# Substitutions in a minibinder against a zinc resistance-associated protein

The target is the zinc resistance-associated protein from Zhongshania, or possibly one domain of it: MKKFSSIVLLTAALAGFASAPVYAQDAAFGGARLETLTEQLKLTNDQQLKIKALLENYAKEAAVIRDGLIAAQESIRRVNLARLGDADVKRLSREAGRLSSEHTAALLNTQRGFYALLDKGQKQAYNKMRAEALEAAAIMNGK

Starting minibinder: SEILEAIESLRPRLSSLSVQWLRNYYGSLLLDLARAEGKDDETRRRARRDLDRVERKVRALASGADPDGPEARALIEDAGVSSVFNQ

Backbone model:
């Protein structure tokens, strides 16, 4: 997988041999969606670096929360229904609720940080994209 | 669609959050492809390539690829990160 410097890859091609550099932080990090948004919003290199840092932090938090949700679900699957008391129901439901709340906060804080990095024109373009996506979803739902 | 059904079939093997991420990621890529219609050839080809790549990875998982393997973990991480831009 290619993850590194486009300049290094381009230089190698000009020298007459292909190089697989290098990790230009490939589509796996930031994914195709960041690449698409970079082009659509004309994100600067500085913005891209800061957004990648936000996504790395979100990815770390989200992975921990995902692992916690897996463990919580396993605990629920393993309950002995004949011995399931009110305290168990409360504990299991509160843990699942806590993890969901933590994920929502992590997502919203990351989205807020992303939006704050955009300039006024980029914000307008992004808001329009969001409105179009919501409208497209409403039309697909049978209107 | 075949791919959305394949993603749903992974539910016993993945967390509910991972399945939700994959469904939303796939939907977002379909929307990106629709937005690429009428754009230059490079933009359309990139949107198609990205969608095709995810479809192949989902099919591999549905066919028994290890959900804890490095390709599956990378796919799920991409899907999770994509949720930040979920529009």
């Amino acid at each position: 997988m290619k993850k590194f410097s486009s300049i290094v890859l381009l230089t190698a091609a000009l020298a007459g041999f292909a190089s697989a550099p290098v990790y230009a932080q490939d589509a796996a990090f930031g994914g195709a969606r960041l690449e698409t948004l970079t082009e659509q919003l004309k994100l600067t290199n500085d913005q891209q670096l800061k957004i990648k840092a936000l996504l790395e932090n979100y990815a770390k938090e989200a992975a921990v929360i995902r692992d916690g949700l897996i463990a919580a679900q396993e605990s629920i699957r393993r309950v002995n229904l004949a011995r399931l008391g009110d305290a168990d129901v409360k504990r299991l439901s509160r843990e699942a609720g806590r993890l969901s709340s933590e994920h929502t906060a992590a997502l919203l804080n990351t989205q807020r940080g992303f939006y704050a990095l955009l300039d006024k024109g980029q914000k307008q373009a992004y808001n329009k994209m969001r409105a179009e996506a919501l409208e497209a979803a409403a039309i697909m739902n049978g209107k | 669609s075949e791919i959305l059904e394949a993603i749903e079939s992974l539910r016993p093997r993945l967390s509910s959050l991972s399945v939700q991420w994959l469904r939303n990621y796939y939907g977002s890529l379909l929307l990106d492809l629709a937005r690429a219609e009428g754009k230059d050839d490079e933009t359309r080809r990139r949107a198609r390539r990205d969608l095709d790549r995810v479809e192949r990875k989902v099919r591999a998982l549905a066919s028994g690829a290890d959900p804890d393997g490095p390709e599956a973990r990378a796919l799920i991480e991409d899907a999770g990160v994509s949720s930040v831009f979920n529009q």

All structures and outcomes here are computed predictions, judged at the binding interface, and none is measured.

## Arg35His + Asp78Ser + Phe85Met

What happens when the binder takes Arg35His in helix 2, with Asp78Ser + Phe85Met in helix 4?

The mutant is predicted to bind far worse than the template, the best design so far, and has no reliable pose. In the template, Phe85 lies against target Arg33, Leu34, Leu37, Leu55 and Phe114, while Arg35 hydrogen-bonds to the backbone of target Met129. Flexible methionine may fill that mostly hydrophobic pocket poorly, and histidine may fall short of the backbone.

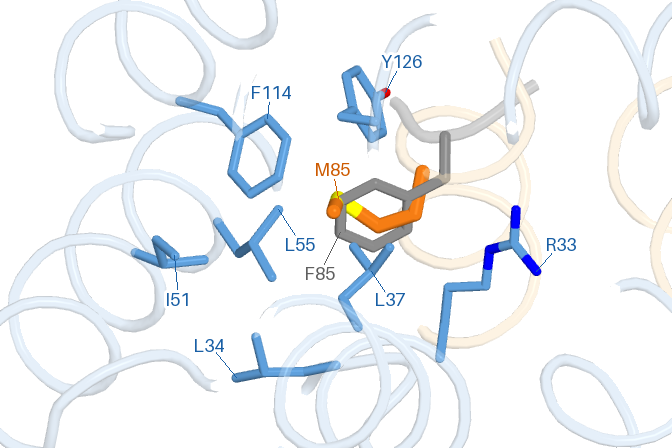
Phe85Met near target Leu34, Leu37, Leu55 and Phe114, with the old side chain gray, the new one orange and target residues blue. The close-ups each come from a single predicted structure, whose polar contacts are dashed; the text counts only contacts that most of the models share.

## Trp21Gln + Ile76Glu + Phe85Trp

How does the binder fare with Trp21Gln + Ile76Glu + Phe85Trp?

Predicted binding is much worse, with no dependable placement. Glutamine removes the broad ring that Trp21, in helix 2, lays against target Ala62 and Arg66. Ile76 only grazes that arginine. Tryptophan keeps position 85 aromatic but may be too bulky, though the effects cannot be separated.

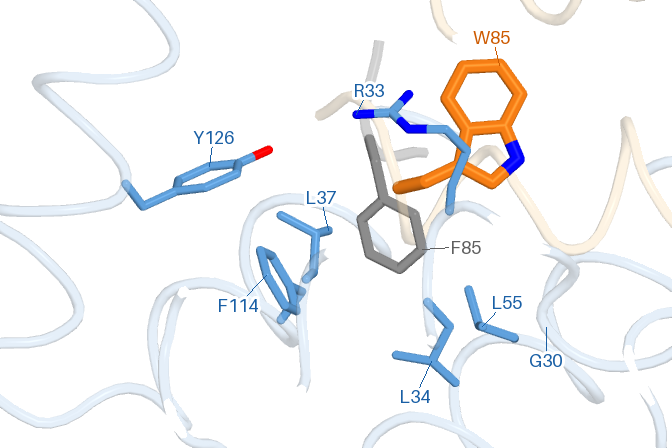
Phe85Trp overlaid on the template's pose, near target Leu34, Leu37 and Phe114.

## Asp78Tyr + Phe85Met + Gln87Lys

What comes of Asp78Tyr + Phe85Met + Gln87Lys, toward the binder's C-terminus?

This mutant is expected to bind far worse, and its position is unresolved. Asp78 and Gln87 make only glancing contacts in the template, so losing the Phe85 ring is the likeliest cause, although lysine also adds positive charge near target Arg33 and Arg130.

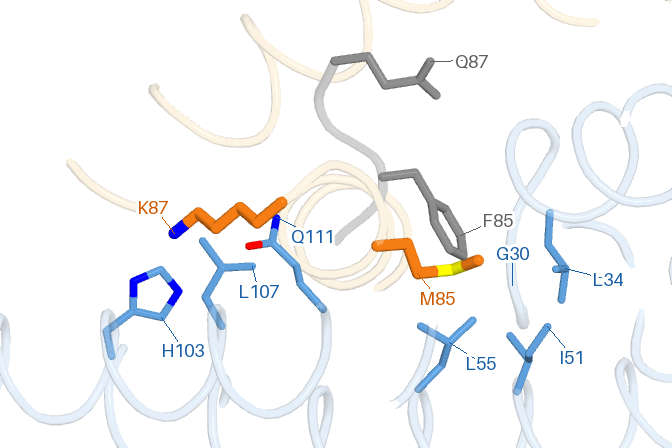
Phe85Met + Gln87Lys overlaid on the template's pose, with target Leu34, Leu55 and Gln111.

## Leu17Ile + Leu29Arg + Ser83Gly

Where does Leu17Ile + Leu29Arg + Ser83Gly leave the design?

It is predicted to bind much worse, without a trustworthy pose. Binder Leu17 normally rests on target Arg66, Leu69 and His103, and isoleucine changes its shape. Arginine at 29 would put a like charge beside target Arg33. Glycine removes the hydroxyl that bonds to target Tyr58 and may loosen helix 4.

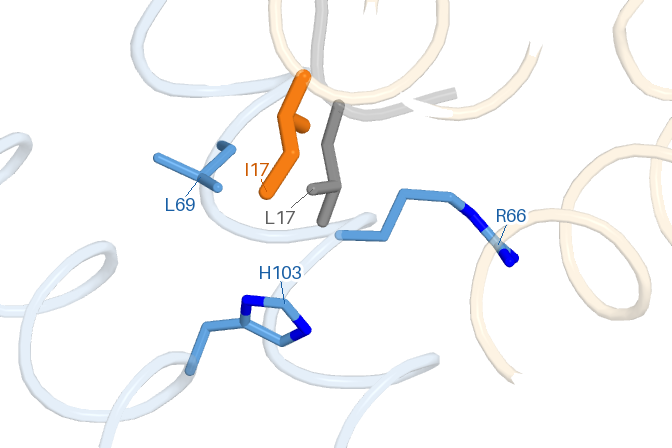
Leu17Ile beside target Arg66, Leu69 and His103.

## Asp32Glu + Gly80Met + Gln87Ser

What is the effect of Asp32Glu + Gly80Met + Gln87Ser?

The mutant binds worse in the prediction. Glu32, in helix 2, keeps the salt bridge to target Arg33 but loses aspartate's packing on target Thr36. Met80 gains contact with target Tyr58 and Ala59, and Ser87 hydrogen-bonds to target Gln111. The binder shifts, however, drawing Trp21 off target Arg66 and Ser28 off target Arg33, which may outweigh the gains.

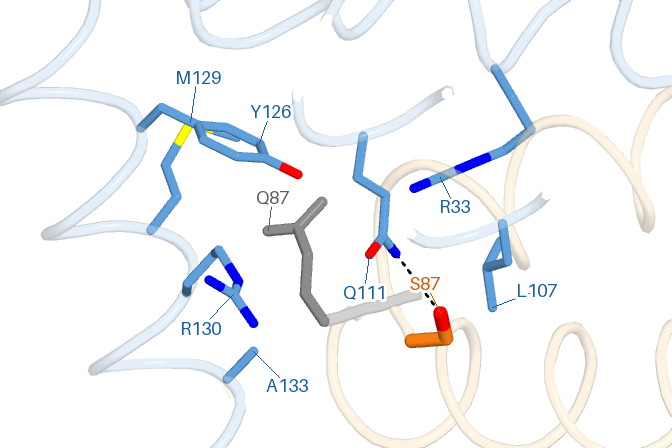
Gln87Ser among target Arg33, Gln111 and Tyr126.

## Arg35Lys + Glu77Met

How does Arg35Lys + Glu77Met, spanning helices 2 and 4, compare with the template?

Binding is predicted to be worse. Lysine keeps the charge but loses the backbone hydrogen bond to target Met129 and hardly reaches that residue, suggesting that arginine's length and guanidinium group matter. Met77 settles against target Ala59 and Ala63, but the pose moves and binder Trp21 again leaves target Arg66.

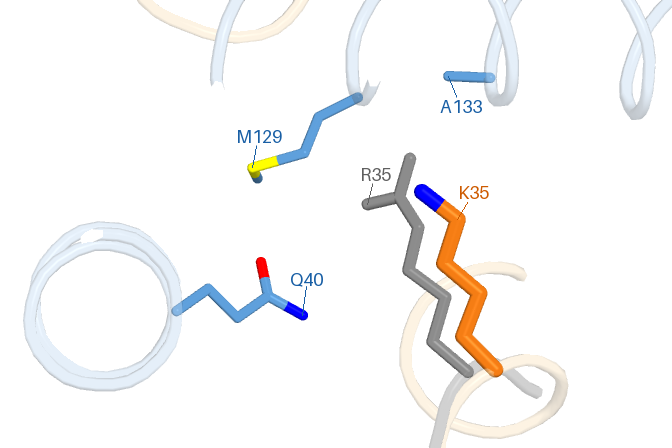
Arg35Lys near target Gln40, Met129 and Ala133.

## Leu17Met + Val84Ala + Phe85Lys

What does Leu17Met + Val84Ala + Phe85Lys do?

Modelled binding is far worse, and no convincing complex forms. Val84, in helix 4, normally nestles among target Leu55, Tyr58, Thr110 and Gln111. Alanine would leave space there, while lysine would push a charge into the neighboring hydrophobic pocket. Either seems more disruptive than methionine at 17.

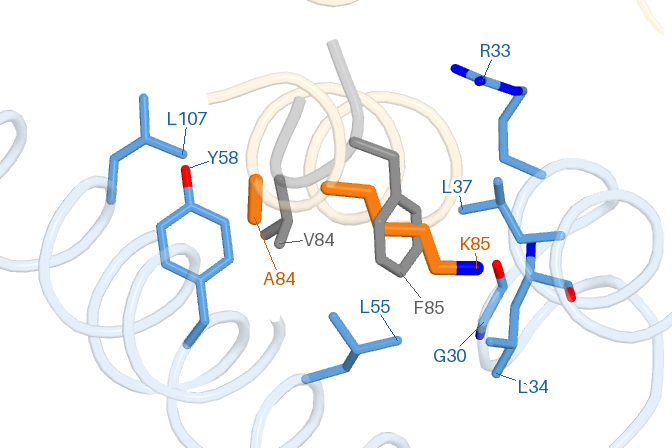
Phe85Lys + Val84Ala overlaid on the template's pose, near target Leu37, Leu55 and Tyr58.

## Arg49Lys + Val84Phe

How does the binder respond to Arg49Lys + Val84Phe?

It is expected to bind much worse and cannot be placed with confidence. Arg49, in helix 3, has no lasting contact with the target, so suspicion falls on Val84Phe. The site beside target Tyr58 and Thr110 probably fits a compact side chain and lacks room for a ring.

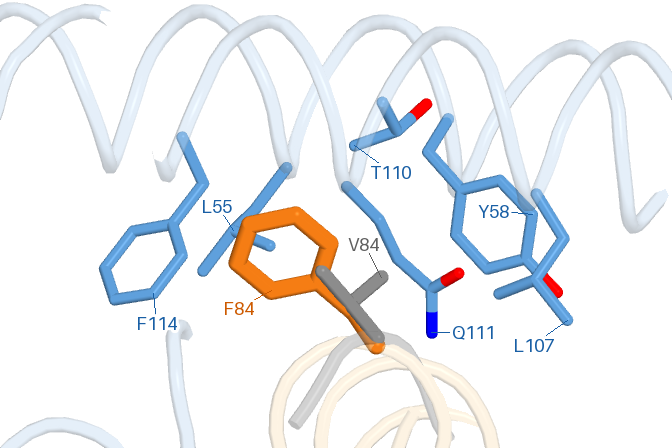
Val84Phe overlaid on the template's pose, among target Leu55, Tyr58, Thr110 and Gln111.

## Ser15Asp + Ile76Asp + Phe85Leu

What follows from Ser15Asp + Ile76Asp + Phe85Leu?

The prediction is far worse binding, with an uncertain pose. Leucine is hydrophobic but lacks phenylalanine's broad, flat face, so greasiness alone may not satisfy the pocket. The aspartates could also contribute: one replaces the loop serine resting on hydrophobic target Ile70, and the other may destabilize helix 4.

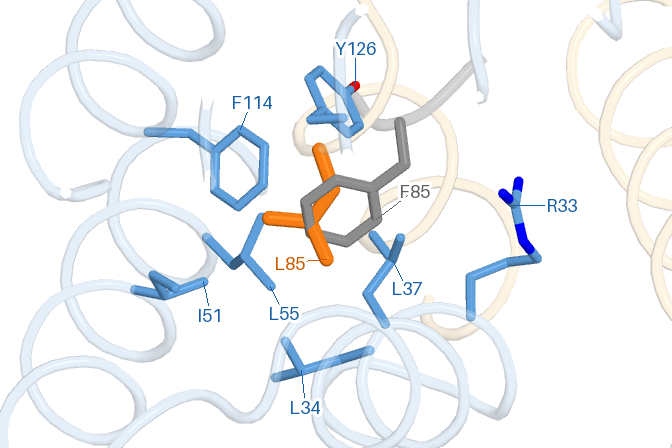
Phe85Leu overlaid on the template's pose, near target Leu34, Leu37, Leu55 and Phe114.

## Arg35Ser + Ile76Asn + Val84Tyr

What happens with Arg35Ser + Ile76Asn + Val84Tyr?

The mutant is predicted to bind much worse, with no settled placement. Serine is probably too short to replace Arg35's bond to target Met129, and tyrosine may crowd valine's site. Binder Ile76 has now given way to a polar residue in several poor mutants, but always alongside changes at closer contacts, so its role is unclear.

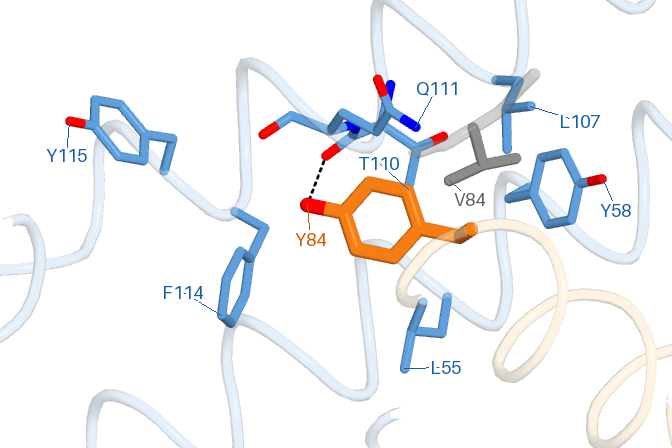
Val84Tyr among target Leu55, Tyr58, Thr110 and Phe114.

## Ser28Gln + Arg46Gln

How does Ser28Gln + Arg46Gln, in helices 2 and 3, turn out?

Computed binding is worse. Gln28 leans on target Arg33 as serine does, but neutral Gln46 gives up arginine's salt bridge to target Glu39 and its packing on target Glu35. Losing this hold on an acidic patch may explain why the pose slips and binder Phe85 parts from target Arg33.

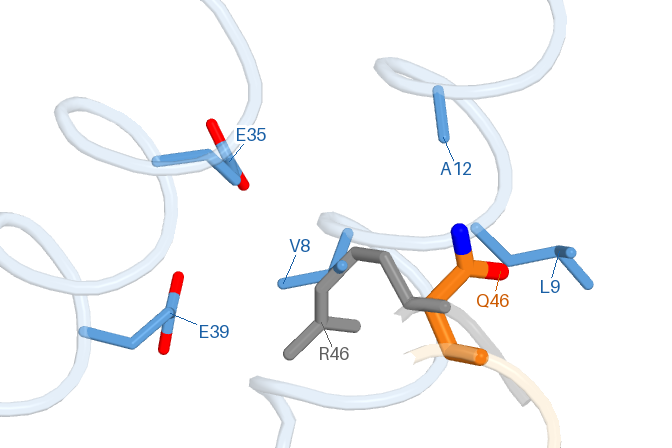
Arg46Gln with target Glu35 and Glu39.

## Ser18Asp + Pro67Lys

What is the result of Ser18Asp + Pro67Lys, in helix 2 and a loop?

This mutant is predicted to bind better and becomes the template. Ser18's hydrogen bond to target Arg66 turns into a salt bridge with added packing, a plausible source of the gain. Elsewhere, binder Phe85 reaches target Ile51 and binder Asn86 hydrogen-bonds to target Arg33. Position 67 stays off the interface, though an indirect effect is possible.

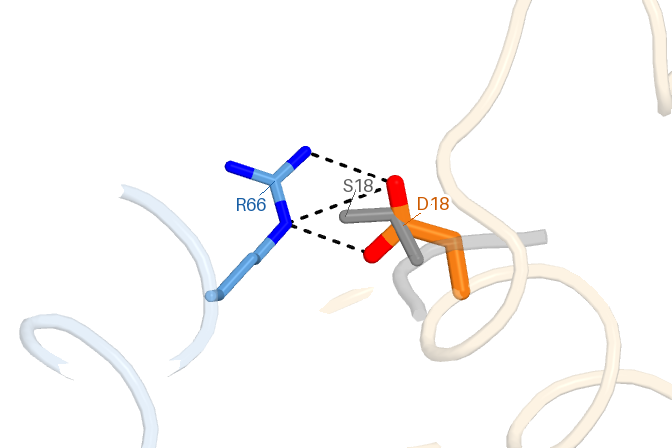
Ser18Asp beside target Arg66.

## Asp18Ala + Asp50Glu + Asn86Ile

How does the new template take Asp18Ala + Asp50Glu + Asn86Ile?

Predicted binding becomes far worse. Alanine removes the salt bridge to target Arg66, and Ile86, in the tail, loses asparagine's hydrogen bonds to target Arg33 and Gln111. The binder shifts and its Phe85 leaves target Leu34. Glu50, in helix 3, preserves the contact with target Ala32, so the lost polar bonds are the likelier cause.

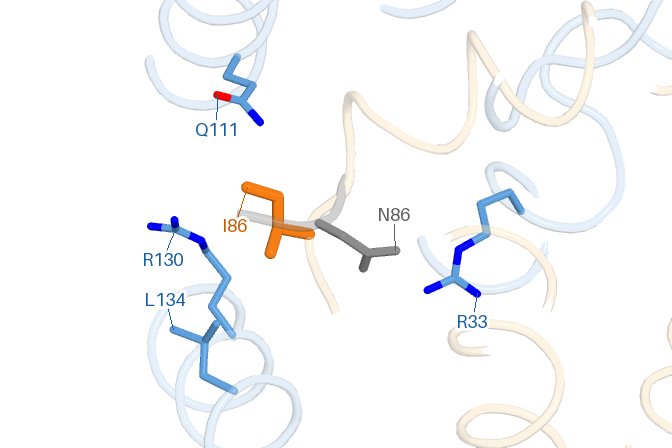
Asn86Ile near target Arg33, Gln111 and Arg130.

## Leu17Ile + Asp50Glu + Asp78Ser

What comes of combining Leu17Ile + Asp50Glu + Asp78Ser?

The mutant is expected to bind better, and all three substitutions are carried forward. The contacts do not explain why: Ile17 touches target Arg66, Leu69 and His103 more lightly than leucine, Glu50 still rests on target Ala32, and position 78 makes no stable contact. Each substitution also appears in a much poorer mutant, a reminder that a group's outcome need not reflect every member.

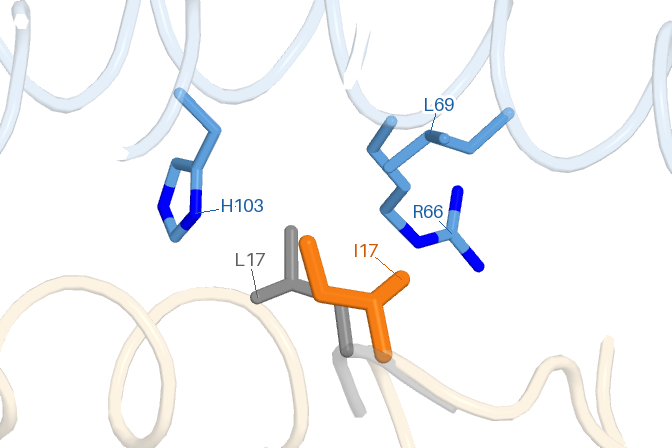
Leu17Ile next to target Arg66, Leu69 and His103.

## Asp32Glu + Glu77Asp

What does exchanging acids through Asp32Glu + Glu77Asp do?

It is predicted to make binding much worse. Glu32 again keeps the bridge to target Arg33 while losing target Thr36, and shorter Asp77 no longer brushes target Ala59. As the pose shifts, binder Trp21 leaves target Ala62, binder Tyr25 leaves target Arg33, and binder Arg73 approaches the like charge of target Arg66. Both Glu32 mutants shift, suggesting that length matters here as well as charge.

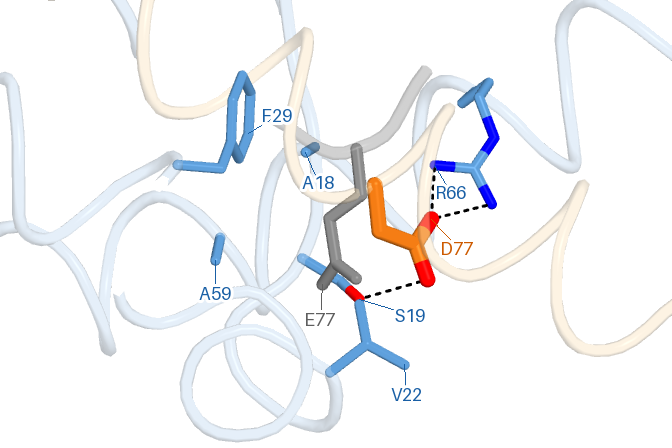
Glu77Asp with target Phe29, Ala59 and Arg66.

## Ser82Trp + Ser83Asp

How does Ser82Trp + Ser83Asp, in helix 4, fare?

Modelled binding is better, and this mutant becomes the template. Trp82 trades serine's hydrogen bond to target Arg33 for broad packing on target Arg33, Leu34, Leu37 and Leu55. Asp83 loses the bonds to target Tyr58 and Gln111, so tryptophan's hydrophobic burial is the more plausible benefit, though it is not tested alone. Binder Ser28 and Asp32 gain hydrogen bonds to target Arg33 and Gln40 respectively, while binder Arg46 loses its salt bridges.

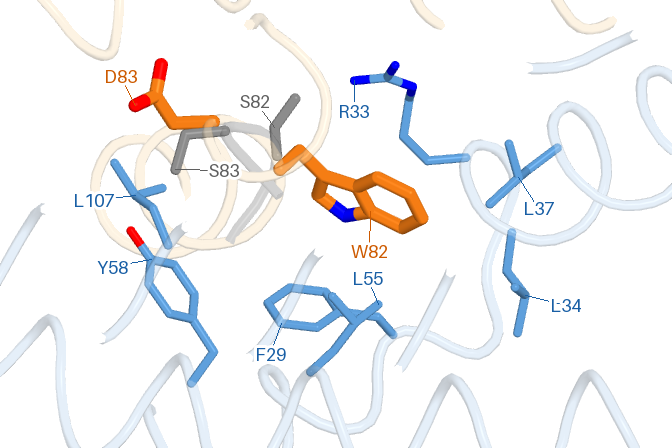
Ser82Trp + Ser83Asp among target Arg33, Leu34, Leu37, Leu55 and Tyr58.

## Asp18Gly + Gly80Asp + Phe85Tyr

What is the effect of Asp18Gly + Gly80Asp + Phe85Tyr?

The mutant is predicted to bind far worse, with no reliable pose. Glycine removes the salt bridge to target Arg66, and Asp80 adds charge near target Tyr58. Phe85 now sits against target Leu37, Leu55, Phe114 and Tyr126, where an added hydroxyl may be hard to bury.

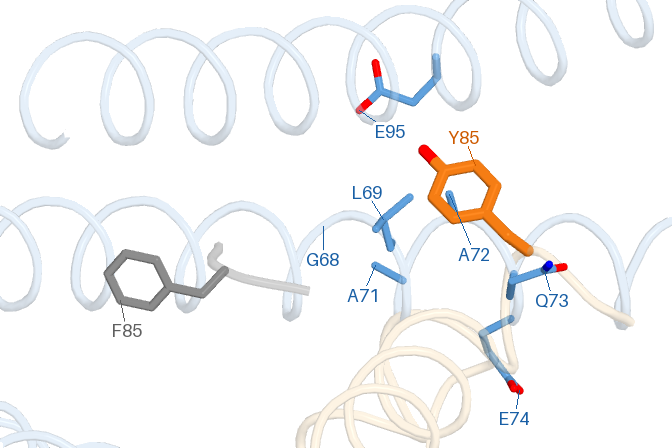
Phe85Tyr overlaid on the template's pose, with target Leu69, Ala72 and Gln73 drawn.

## The resulting design and what the target wants

The best design carries Leu17Ile + Ser18Asp + Asp50Glu + Pro67Lys + Asp78Ser + Ser82Trp + Ser83Asp. It is predicted to bind far better than the starting binder, with a confidently modelled interface.

Final sequence: SEILEAIESLRPRLSSIDVQWLRNYYGSLLLDLARAEGKDDETRRRARRELDRVERKVRALASGADKDGPEARALIESAGVWDVFNQ

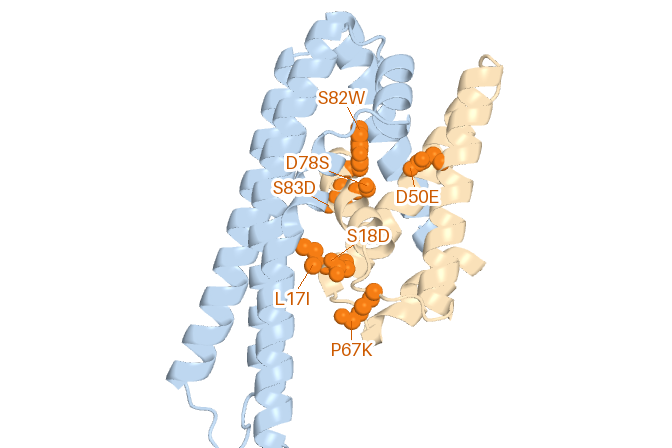
The final complex, with the target pale blue, the binder pale orange and side chains that differ from the start as orange spheres.

The predictions favor a closely fitted hydrophobic cluster on binder helix 4: a large aromatic at 82 against target Leu34, Leu37 and Leu55, compact valine at 84 against target Tyr58 and Thr110, and phenylalanine at 85 against target Phe114 and Tyr126. Every mutant altering 84 or 85 is predicted to bind far worse, although each carries other substitutions.

Along helix 2, they favor aspartates at 18 and 32 to pair with target Arg66 and Arg33, tryptophan at 21 over target Ala62 and Arg66, and arginine at 35 to reach target Met129 and Glu132. Keeping Arg46 in helix 3, where it ends up against target Glu35 and Thr36, also appears preferable.

They argue against shrinking or enlarging Val84, replacing Phe85 even with a close relative, lengthening Asp32, shortening Arg35 and stripping the charge from Asp18.